The target was a TIGR03085 family protein from Mycobacteriales.

Target sequence: MPWVRSFASLSEFFVHHEDVRRANRLGPRDDLTPALENALWRNVQRGSRFLSRRIDEVGLDIVWRGTQQRITVRTGDPVAELNGSPGELLLYLFGRQAAAQVAVSGPQAAVDAVRNARFGM

Starting minibinder sequence: MSDRERIEKVRRTASEIERIVEESEDPDFTEEILRRKLYRAYAEILKLPPPIREELLREADKVYIKVLEYLLEREER

In silico complex, binder last:
């Protein structure tokens, strides 16, 4: 299954190496090309429903910061929004919430639900 | 192994990765080799003291991007 291999390959590479970088005082990457950012965004789209499956009672939207691209990951009311670059969003979805530079916004109940949820595998 | 020897090993491995990416054939053939070499390079870097470690992490990050671009381009063919 090419898309499963592609998803796991790129996501594992990116998240694992970001774990090392963030543990060693390096911040978010500023050297990702548009093609790489698009590929990471595709993986955000592919994995976000599964990686956020532990959220209940609230909706979740994901926004690529500075663009008009938005994913409705889970429907619900109220709705929280995650806003960031594709790499930071992927890192957040894989459970690296403290290291990832992602803005969480929306009604307080939705924000609290997202912040209390355990993301990732 | 000394810190100097470890630095040289990391930089040699980085050069090997760059050559594979630049001269390479089919990513299906080379992907696992690149993956292992990158993981080994990072593991060696983490054994170095902090100021040198940070310098080499930045060097490895540049090589890592080349590998990602290589894998992405080949997967789309």

Every structure and binding outcome described here was computed, not measured.

The first mutant carried L72F, in helix 3 of the binder, and its complex was predicted to form about as readily as that of the starting design. The phenylalanine kept the leucine's contacts with target Leu36 and Ala39, left Ala35, and reached Leu10 and Leu40. This hydrophobic patch apparently accepted either side chain. The starting design remained the reference, meaning the best design so far, from which each new mutant was made.

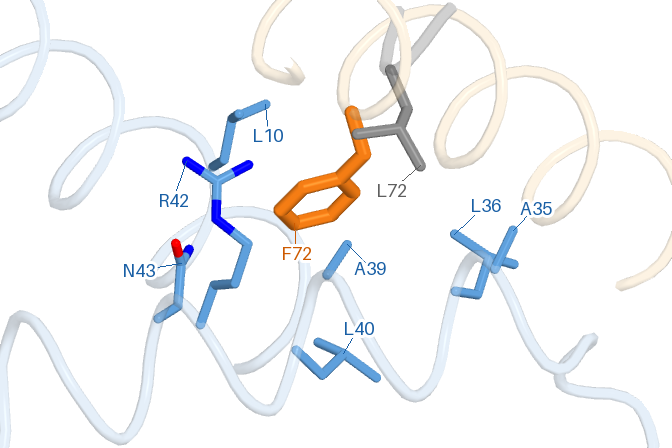
L72F is shown with the old side chain in gray, the new one in orange, and target residues including Leu10, Leu36, Ala39 and Leu40 in blue. These views use one predicted model apiece and draw its polar contacts as dashes; some don't hold up in repeat predictions, and the text doesn't count them.

In terms of predicted binding, I65M in helix 3 was neither a gain nor a loss, and it was not kept. Like isoleucine, methionine lay against target Arg29, Asp31 and Leu36, and it also reached Leu32. Losses elsewhere, including the hydrogen bond from binder Arg53 to target Asn24, may have offset that extra packing.

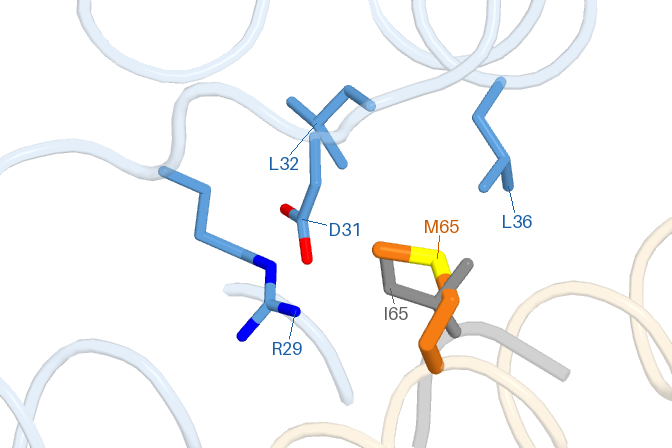
I65M is shown with target Arg29, Asp31, Leu32 and Leu36.

Following D28Y in helix 2, the modelled complex was about equally stable, so the reference stood. The aspartate had formed a salt bridge with target Arg5, whereas the tyrosine rested against that residue. Aromatic rings can pair well with arginine, so one interaction may have substituted for the other.

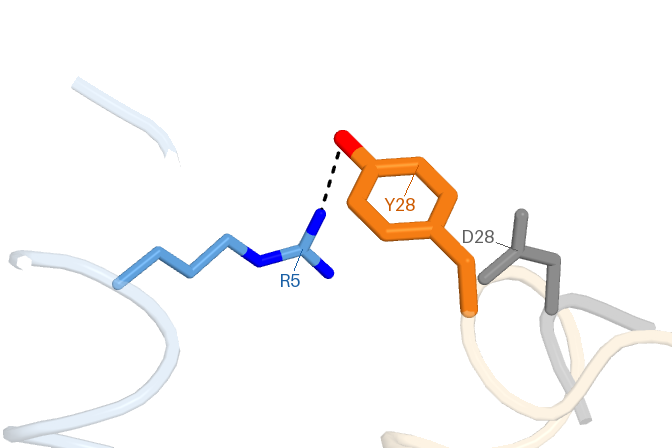
D28Y is shown beside target Arg5.

Placed together in helix 3 of the reference, D61E and L71Q seemed highly unfavorable to predicted binding and were discarded. Binder Asp61 had formed salt bridges with target Arg21 and Arg29, while binder Leu71 had leaned on target Phe13. The mutant could not be placed reliably on the target, so its contacts were unknown. A longer acid may have misplaced the charge, or glutamine may have spoiled hydrophobic packing, but the effects could not be separated.

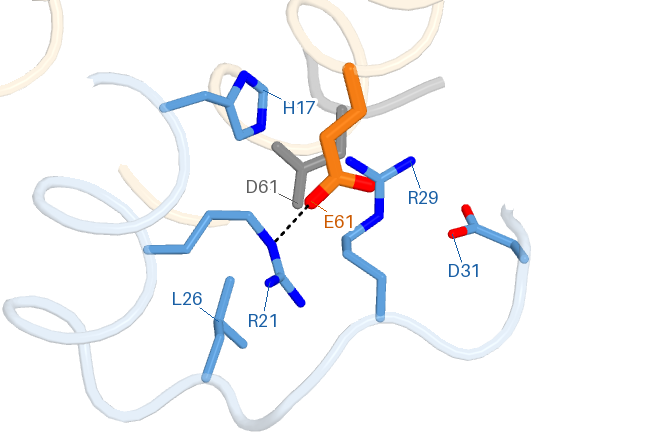
D61E is shown with target residues including His17, Arg21 and Arg29.

With the reference as the baseline, R35K in helix 2 and R58K in helix 3 left predicted affinity about level and were not retained. Binder Lys35 stayed against target Phe13 and added hydrogen bonding to target Ser9, while binder Lys58 lost the arginine's contact with target Leu26. Binder Tyr64 also stopped hydrogen bonding to the target backbone. Both replacements preserved charge, and the gains and losses may have balanced.

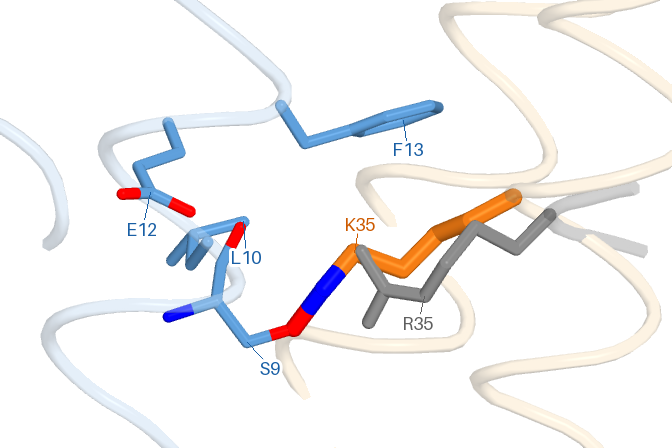
R35K is shown with target Ser9, Leu10, Glu12 and Phe13.

Under L68E in helix 3, the interface was predicted to become much stronger, and this mutant became the reference. The leucine had touched target Leu10, Phe13 and Leu36, and the glutamate kept only Phe13 and Leu36. Binder Tyr64 lost its hydrogen bonds to the target backbone, and binder Leu71 lost contact with target Phe13. These contacts did not explain the large gain.

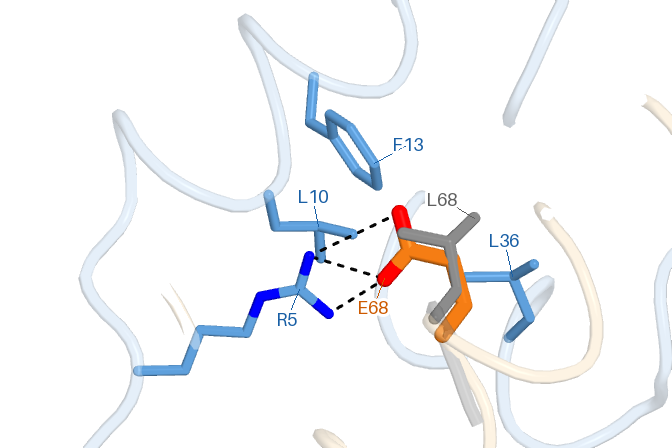
L68E is shown with target Arg5, Leu10, Phe13 and Leu36.

When this binder underwent Y64N in helix 3, its complex was predicted to form more readily, and the replacement was carried forward. The tyrosine had spread across target Phe13, Phe14, His17 and Arg29, whereas the smaller asparagine touched only His17. Meanwhile, binder Glu31 and Leu34 gained contact with target Phe13. Removing the bulky ring may have let helix 2 settle differently around that residue, although some other contacts were lost.

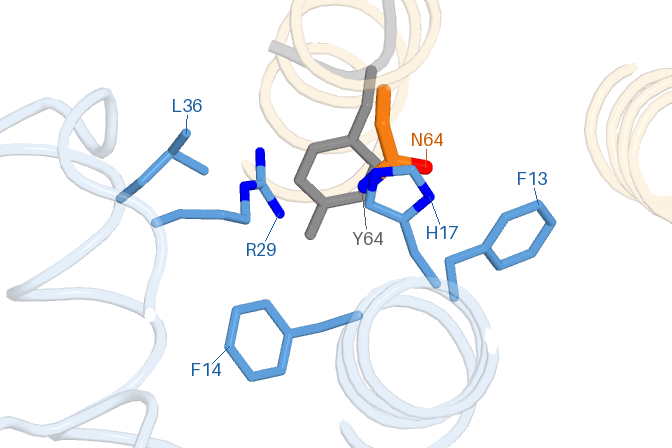
Y64N is shown with target residues including Phe13, Phe14, His17 and Arg29.

For predicted binding, L34V in helix 2 with L57A in helix 3 was a large step backward, and the reference was unchanged. Binder Val34 still met target Phe13, as the leucine had. Binder Leu57 had nestled against target Val20, Asn24 and Leu26, which alanine only grazed. Lost hydrophobic packing there was a plausible cause, though neither replacement was tested alone.

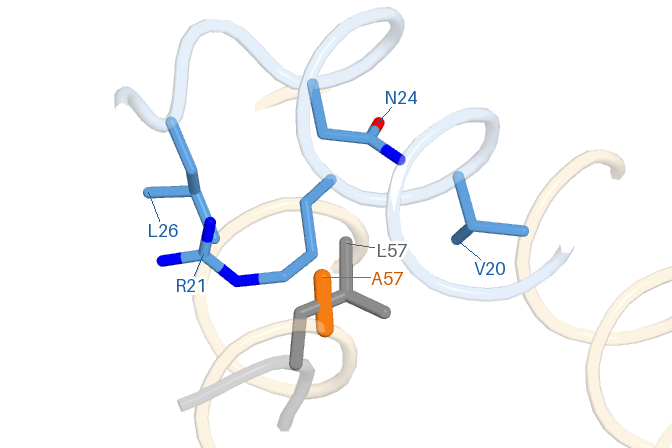
L57A is shown with target Val20, Arg21, Asn24 and Leu26.

After E76D, near the end of helix 3, the computed complex was about as stable as before, and the replacement was dropped. The glutamate had formed a salt bridge with target Arg42, but the shorter aspartate found no lasting partner. That bridge may have mattered little, or a new one between binder Asp28 and target Arg5 may have compensated.

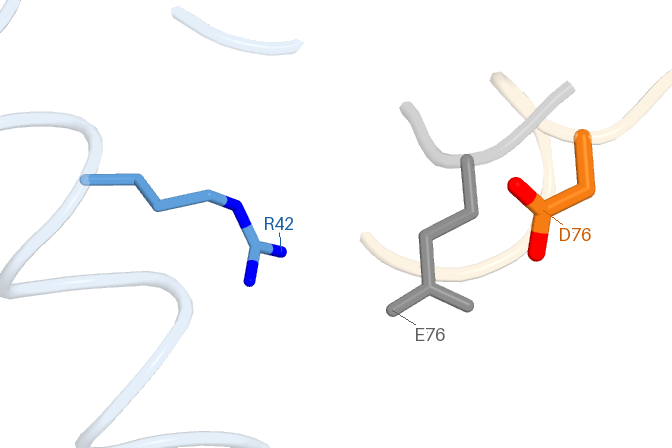
E76D is shown beside target Arg42.

Introducing E31W in helix 2 and L72Q in helix 3 appeared very unfavorable to predicted binding, and neither was kept. Binder Glu31 had hydrogen bonded to target Ser9 and touched Phe13, while the tryptophan lay against target Arg5. Binder Leu72 had covered target Ala35, Leu36 and Ala39, while the glutamine merely brushed target Ser6 and Arg46. The whole binder sat differently, perhaps because of the added bulk, the lost hydrophobic side chain, or both.

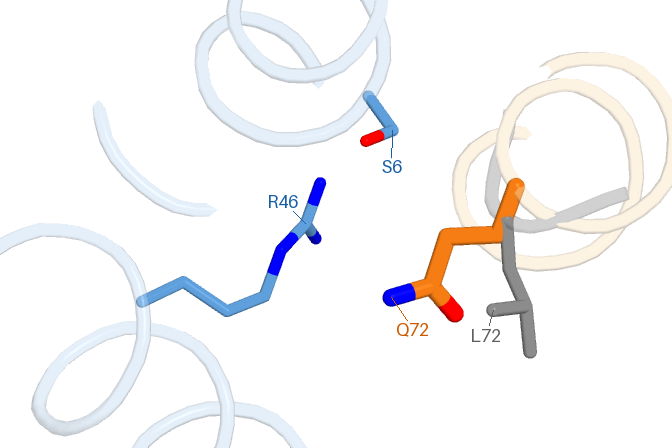
L72Q is shown with target Ser6 and Arg46, with the old binder laid onto the new pose.

Relative to the reference, D61T in helix 3 lowered predicted affinity and was rejected. Threonine kept the hydrogen bond to target His17 and touched target Arg29, but offered target Arg21 a hydrogen bond in place of a salt bridge. This suggested that negative charge was useful beside these arginines, although the earlier mutant containing D61E cautioned that charge alone might not suffice.

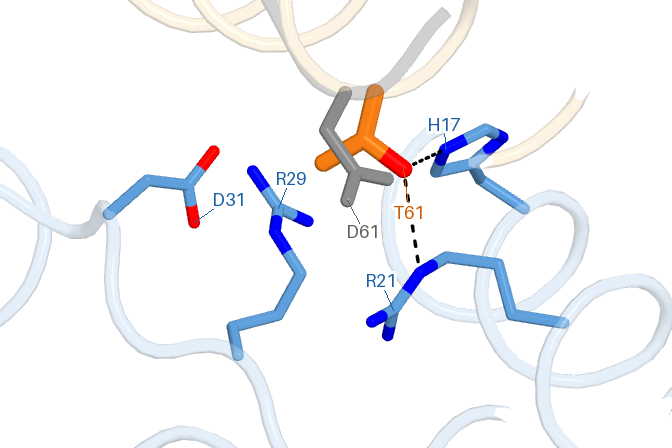
D61T is shown with target His17, Arg21, Arg29 and Asp31.

Under I65N and E68L, both in helix 3, the modelled interface became stronger, and the pair entered the reference. Binder Ile65 had rested on target Asp31, Leu32 and Leu36. Asparagine kept the Leu36 contact and hydrogen bonded to Arg29 and Asp31 in the target's loop, which an isoleucine side chain cannot do.

E68L restored the original leucine, giving up a salt bridge that the glutamate had by then formed with target Arg29 and fitting against target Leu10, Phe13 and Phe14. Because glutamate had been strongly favored earlier, the preference at binder position 68 may have depended on its neighbors at 64 and 65. Alternatively, I65N may have outweighed a cost of the reversion.

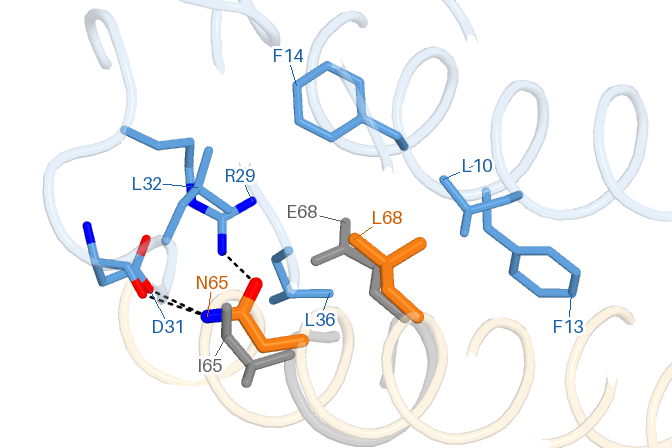
I65N and E68L are shown with target residues including Leu10, Phe13, Phe14, Arg29 and Asp31.

With Y42H in helix 2 and E54L in helix 3, the complex was expected to form about as readily, so the reference stayed. Like tyrosine, histidine contacted target His16, His17 and Val20 and hydrogen bonded to His17, and it added a bond to His16. Leucine touched target Leu26, as glutamate had. Both replacements seemed to preserve their local roles, though binder Asp61 lost its salt bridge with target Arg29.

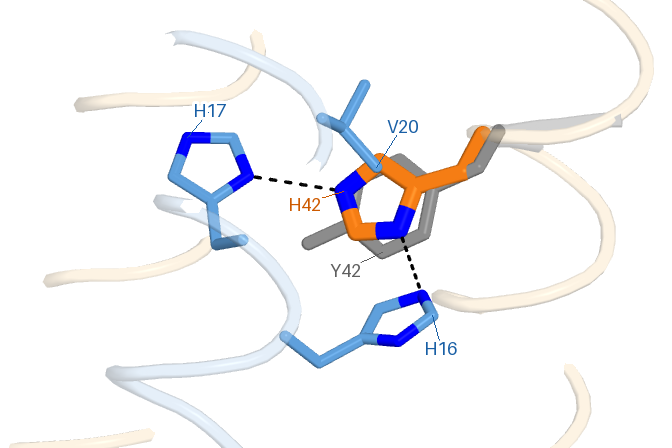
Y42H is shown with target His16, His17 and Val20.

In terms of computed binding, E54D in helix 3 was neither an advance nor a setback, and it was not adopted. The shorter acid lost contact with target Leu26 and scarcely reached Asn24. Together with the preceding mutant, this suggested that binder position 54 contributed little.

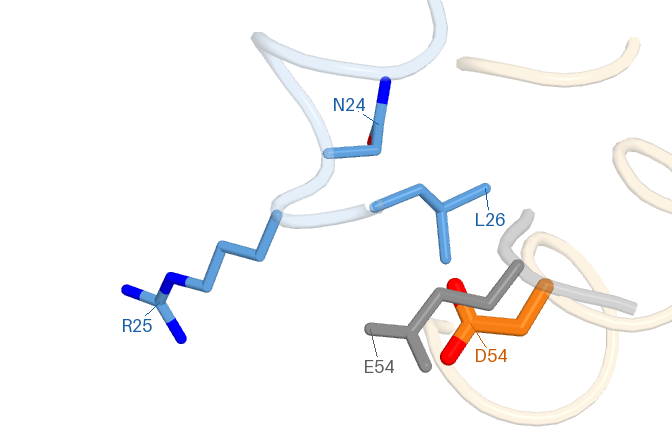
E54D is shown with target Asn24, Arg25 and Leu26.

Following F29E in helix 2 and R74F in helix 3, the predicted complex was about equally stable, and the reference held. Binder position 29 had no persistent target contact before or after. Binder Arg74 had only skimmed target Ser9, and phenylalanine found no regular partner. These large chemical changes probably mattered little because they lay outside the main interface.

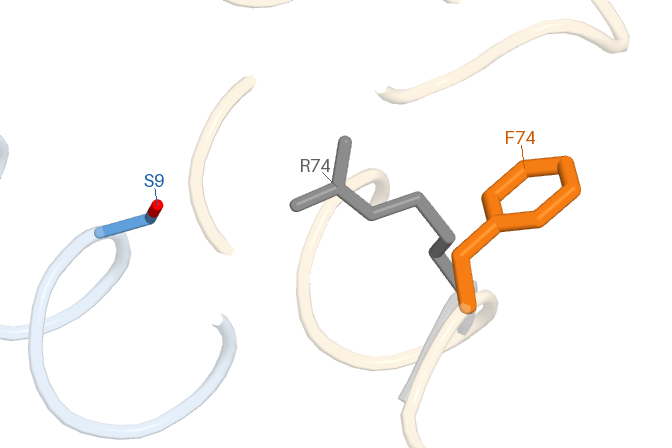
R74F is shown with target Ser9.

Placed in helix 2 of the reference, Y39T seemed inconsequential for predicted binding and was set aside. The tyrosine had hydrogen bonded to target Glu12 and leaned on His16, while the threonine hardly reached His16. Those interactions were apparently dispensable, a reminder that a visible contact need not be an important one.

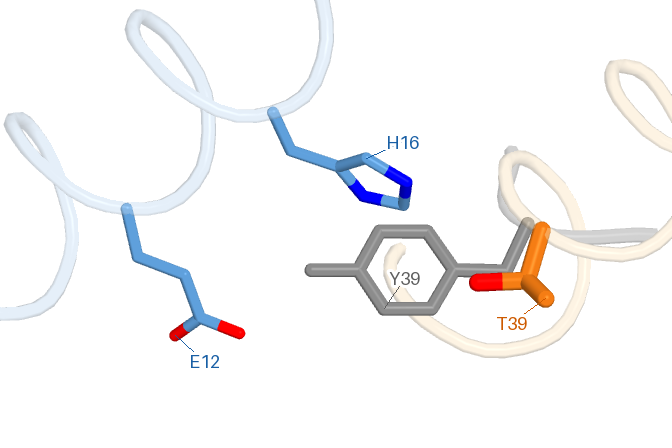
Y39T is shown with target Glu12 and His16.

Compared with the reference, N65D in helix 3 kept predicted affinity near baseline and was not carried forward. Aspartate still touched target Leu36 but exchanged the hydrogen bonds to target Arg29 and Asp31 for a salt bridge with Arg29. Either short polar side chain seemed able to engage this loop.

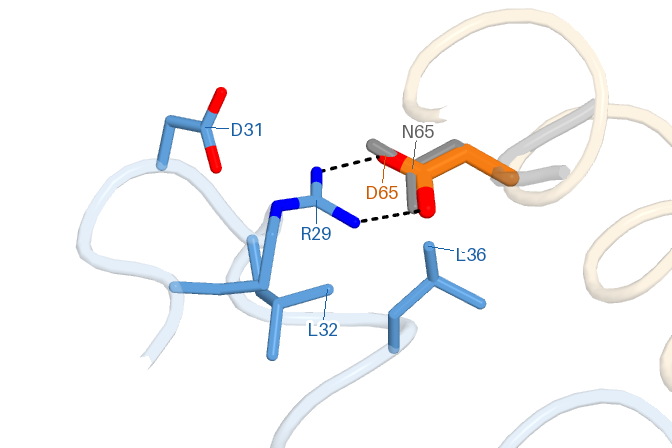
N65D is shown with target Arg29, Asp31, Leu32 and Leu36.

Under R58K alone, in helix 3, the modelled interface became neither clearly stronger nor weaker, and arginine was retained. Lysine lay against target Leu26 just as arginine had, probably because both offer a long aliphatic stem.

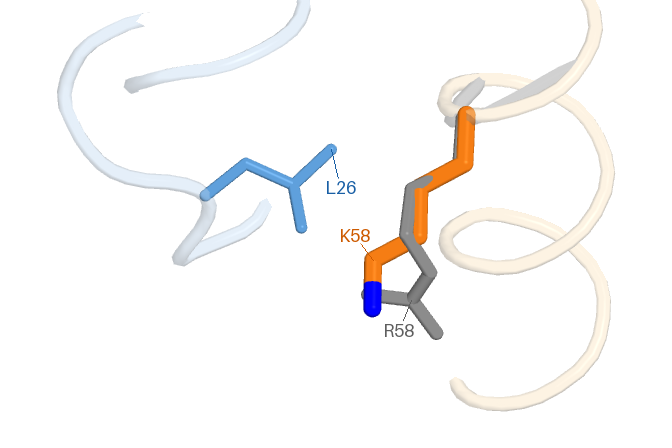
R58K is shown beside target Leu26.

The best design overall was the reference established by I65N and E68L. It differed from the start only by Y64N and I65N, was predicted to bind far better, and had a confidently modelled interface.

Final sequence: MSDRERIEKVRRTASEIERIVEESEDPDFTEEILRRKLYRAYAEILKLPPPIREELLREADKVNNKVLEYLLEREER

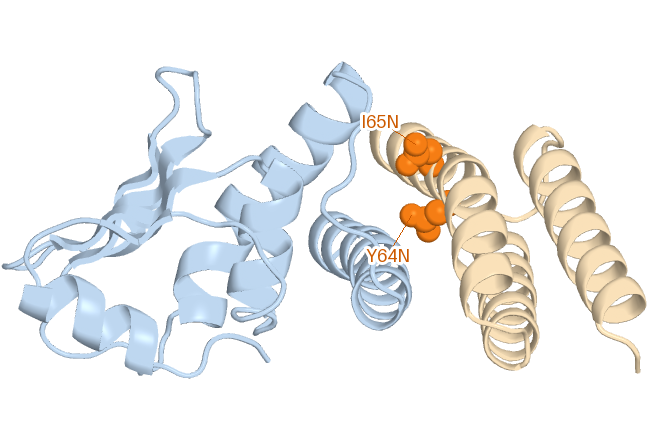
The final complex is shown with the target in pale blue, the binder in pale orange, and the side chains changed by Y64N and I65N as orange spheres.

For this target, the predictions favored a binder whose helices 2 and 3 combined a polar cluster with hydrophobic packing. In that cluster, binder Asp61 supplied a short acid for target Arg21 and Arg29, binder Asn64 a small amide beside target His17 and the Phe13 backbone, and asparagine or aspartate at 65 a polar partner for the loop around target Arg29. For packing, the favored design placed binder Leu57 against target Val20 and Leu26, and binder Leu34 and Leu71 against target Phe13. Binder position 72 accepted leucine or phenylalanine near target Ala39. Position 68 held leucine alongside the asparagines, although glutamate was preferred in the starting background.

The predictions argued against threonine at binder position 61 and, strongly, against the pairs D61E with L71Q, L34V with L57A, and E31W with L72Q. Each pair shrank an interface leucine or made it polar, so keeping those leucines appeared prudent. Binder positions 28, 29, 35, 39, 42, 54, 58, 74 and 76 tolerated the replacements tried, with no clear predicted gain.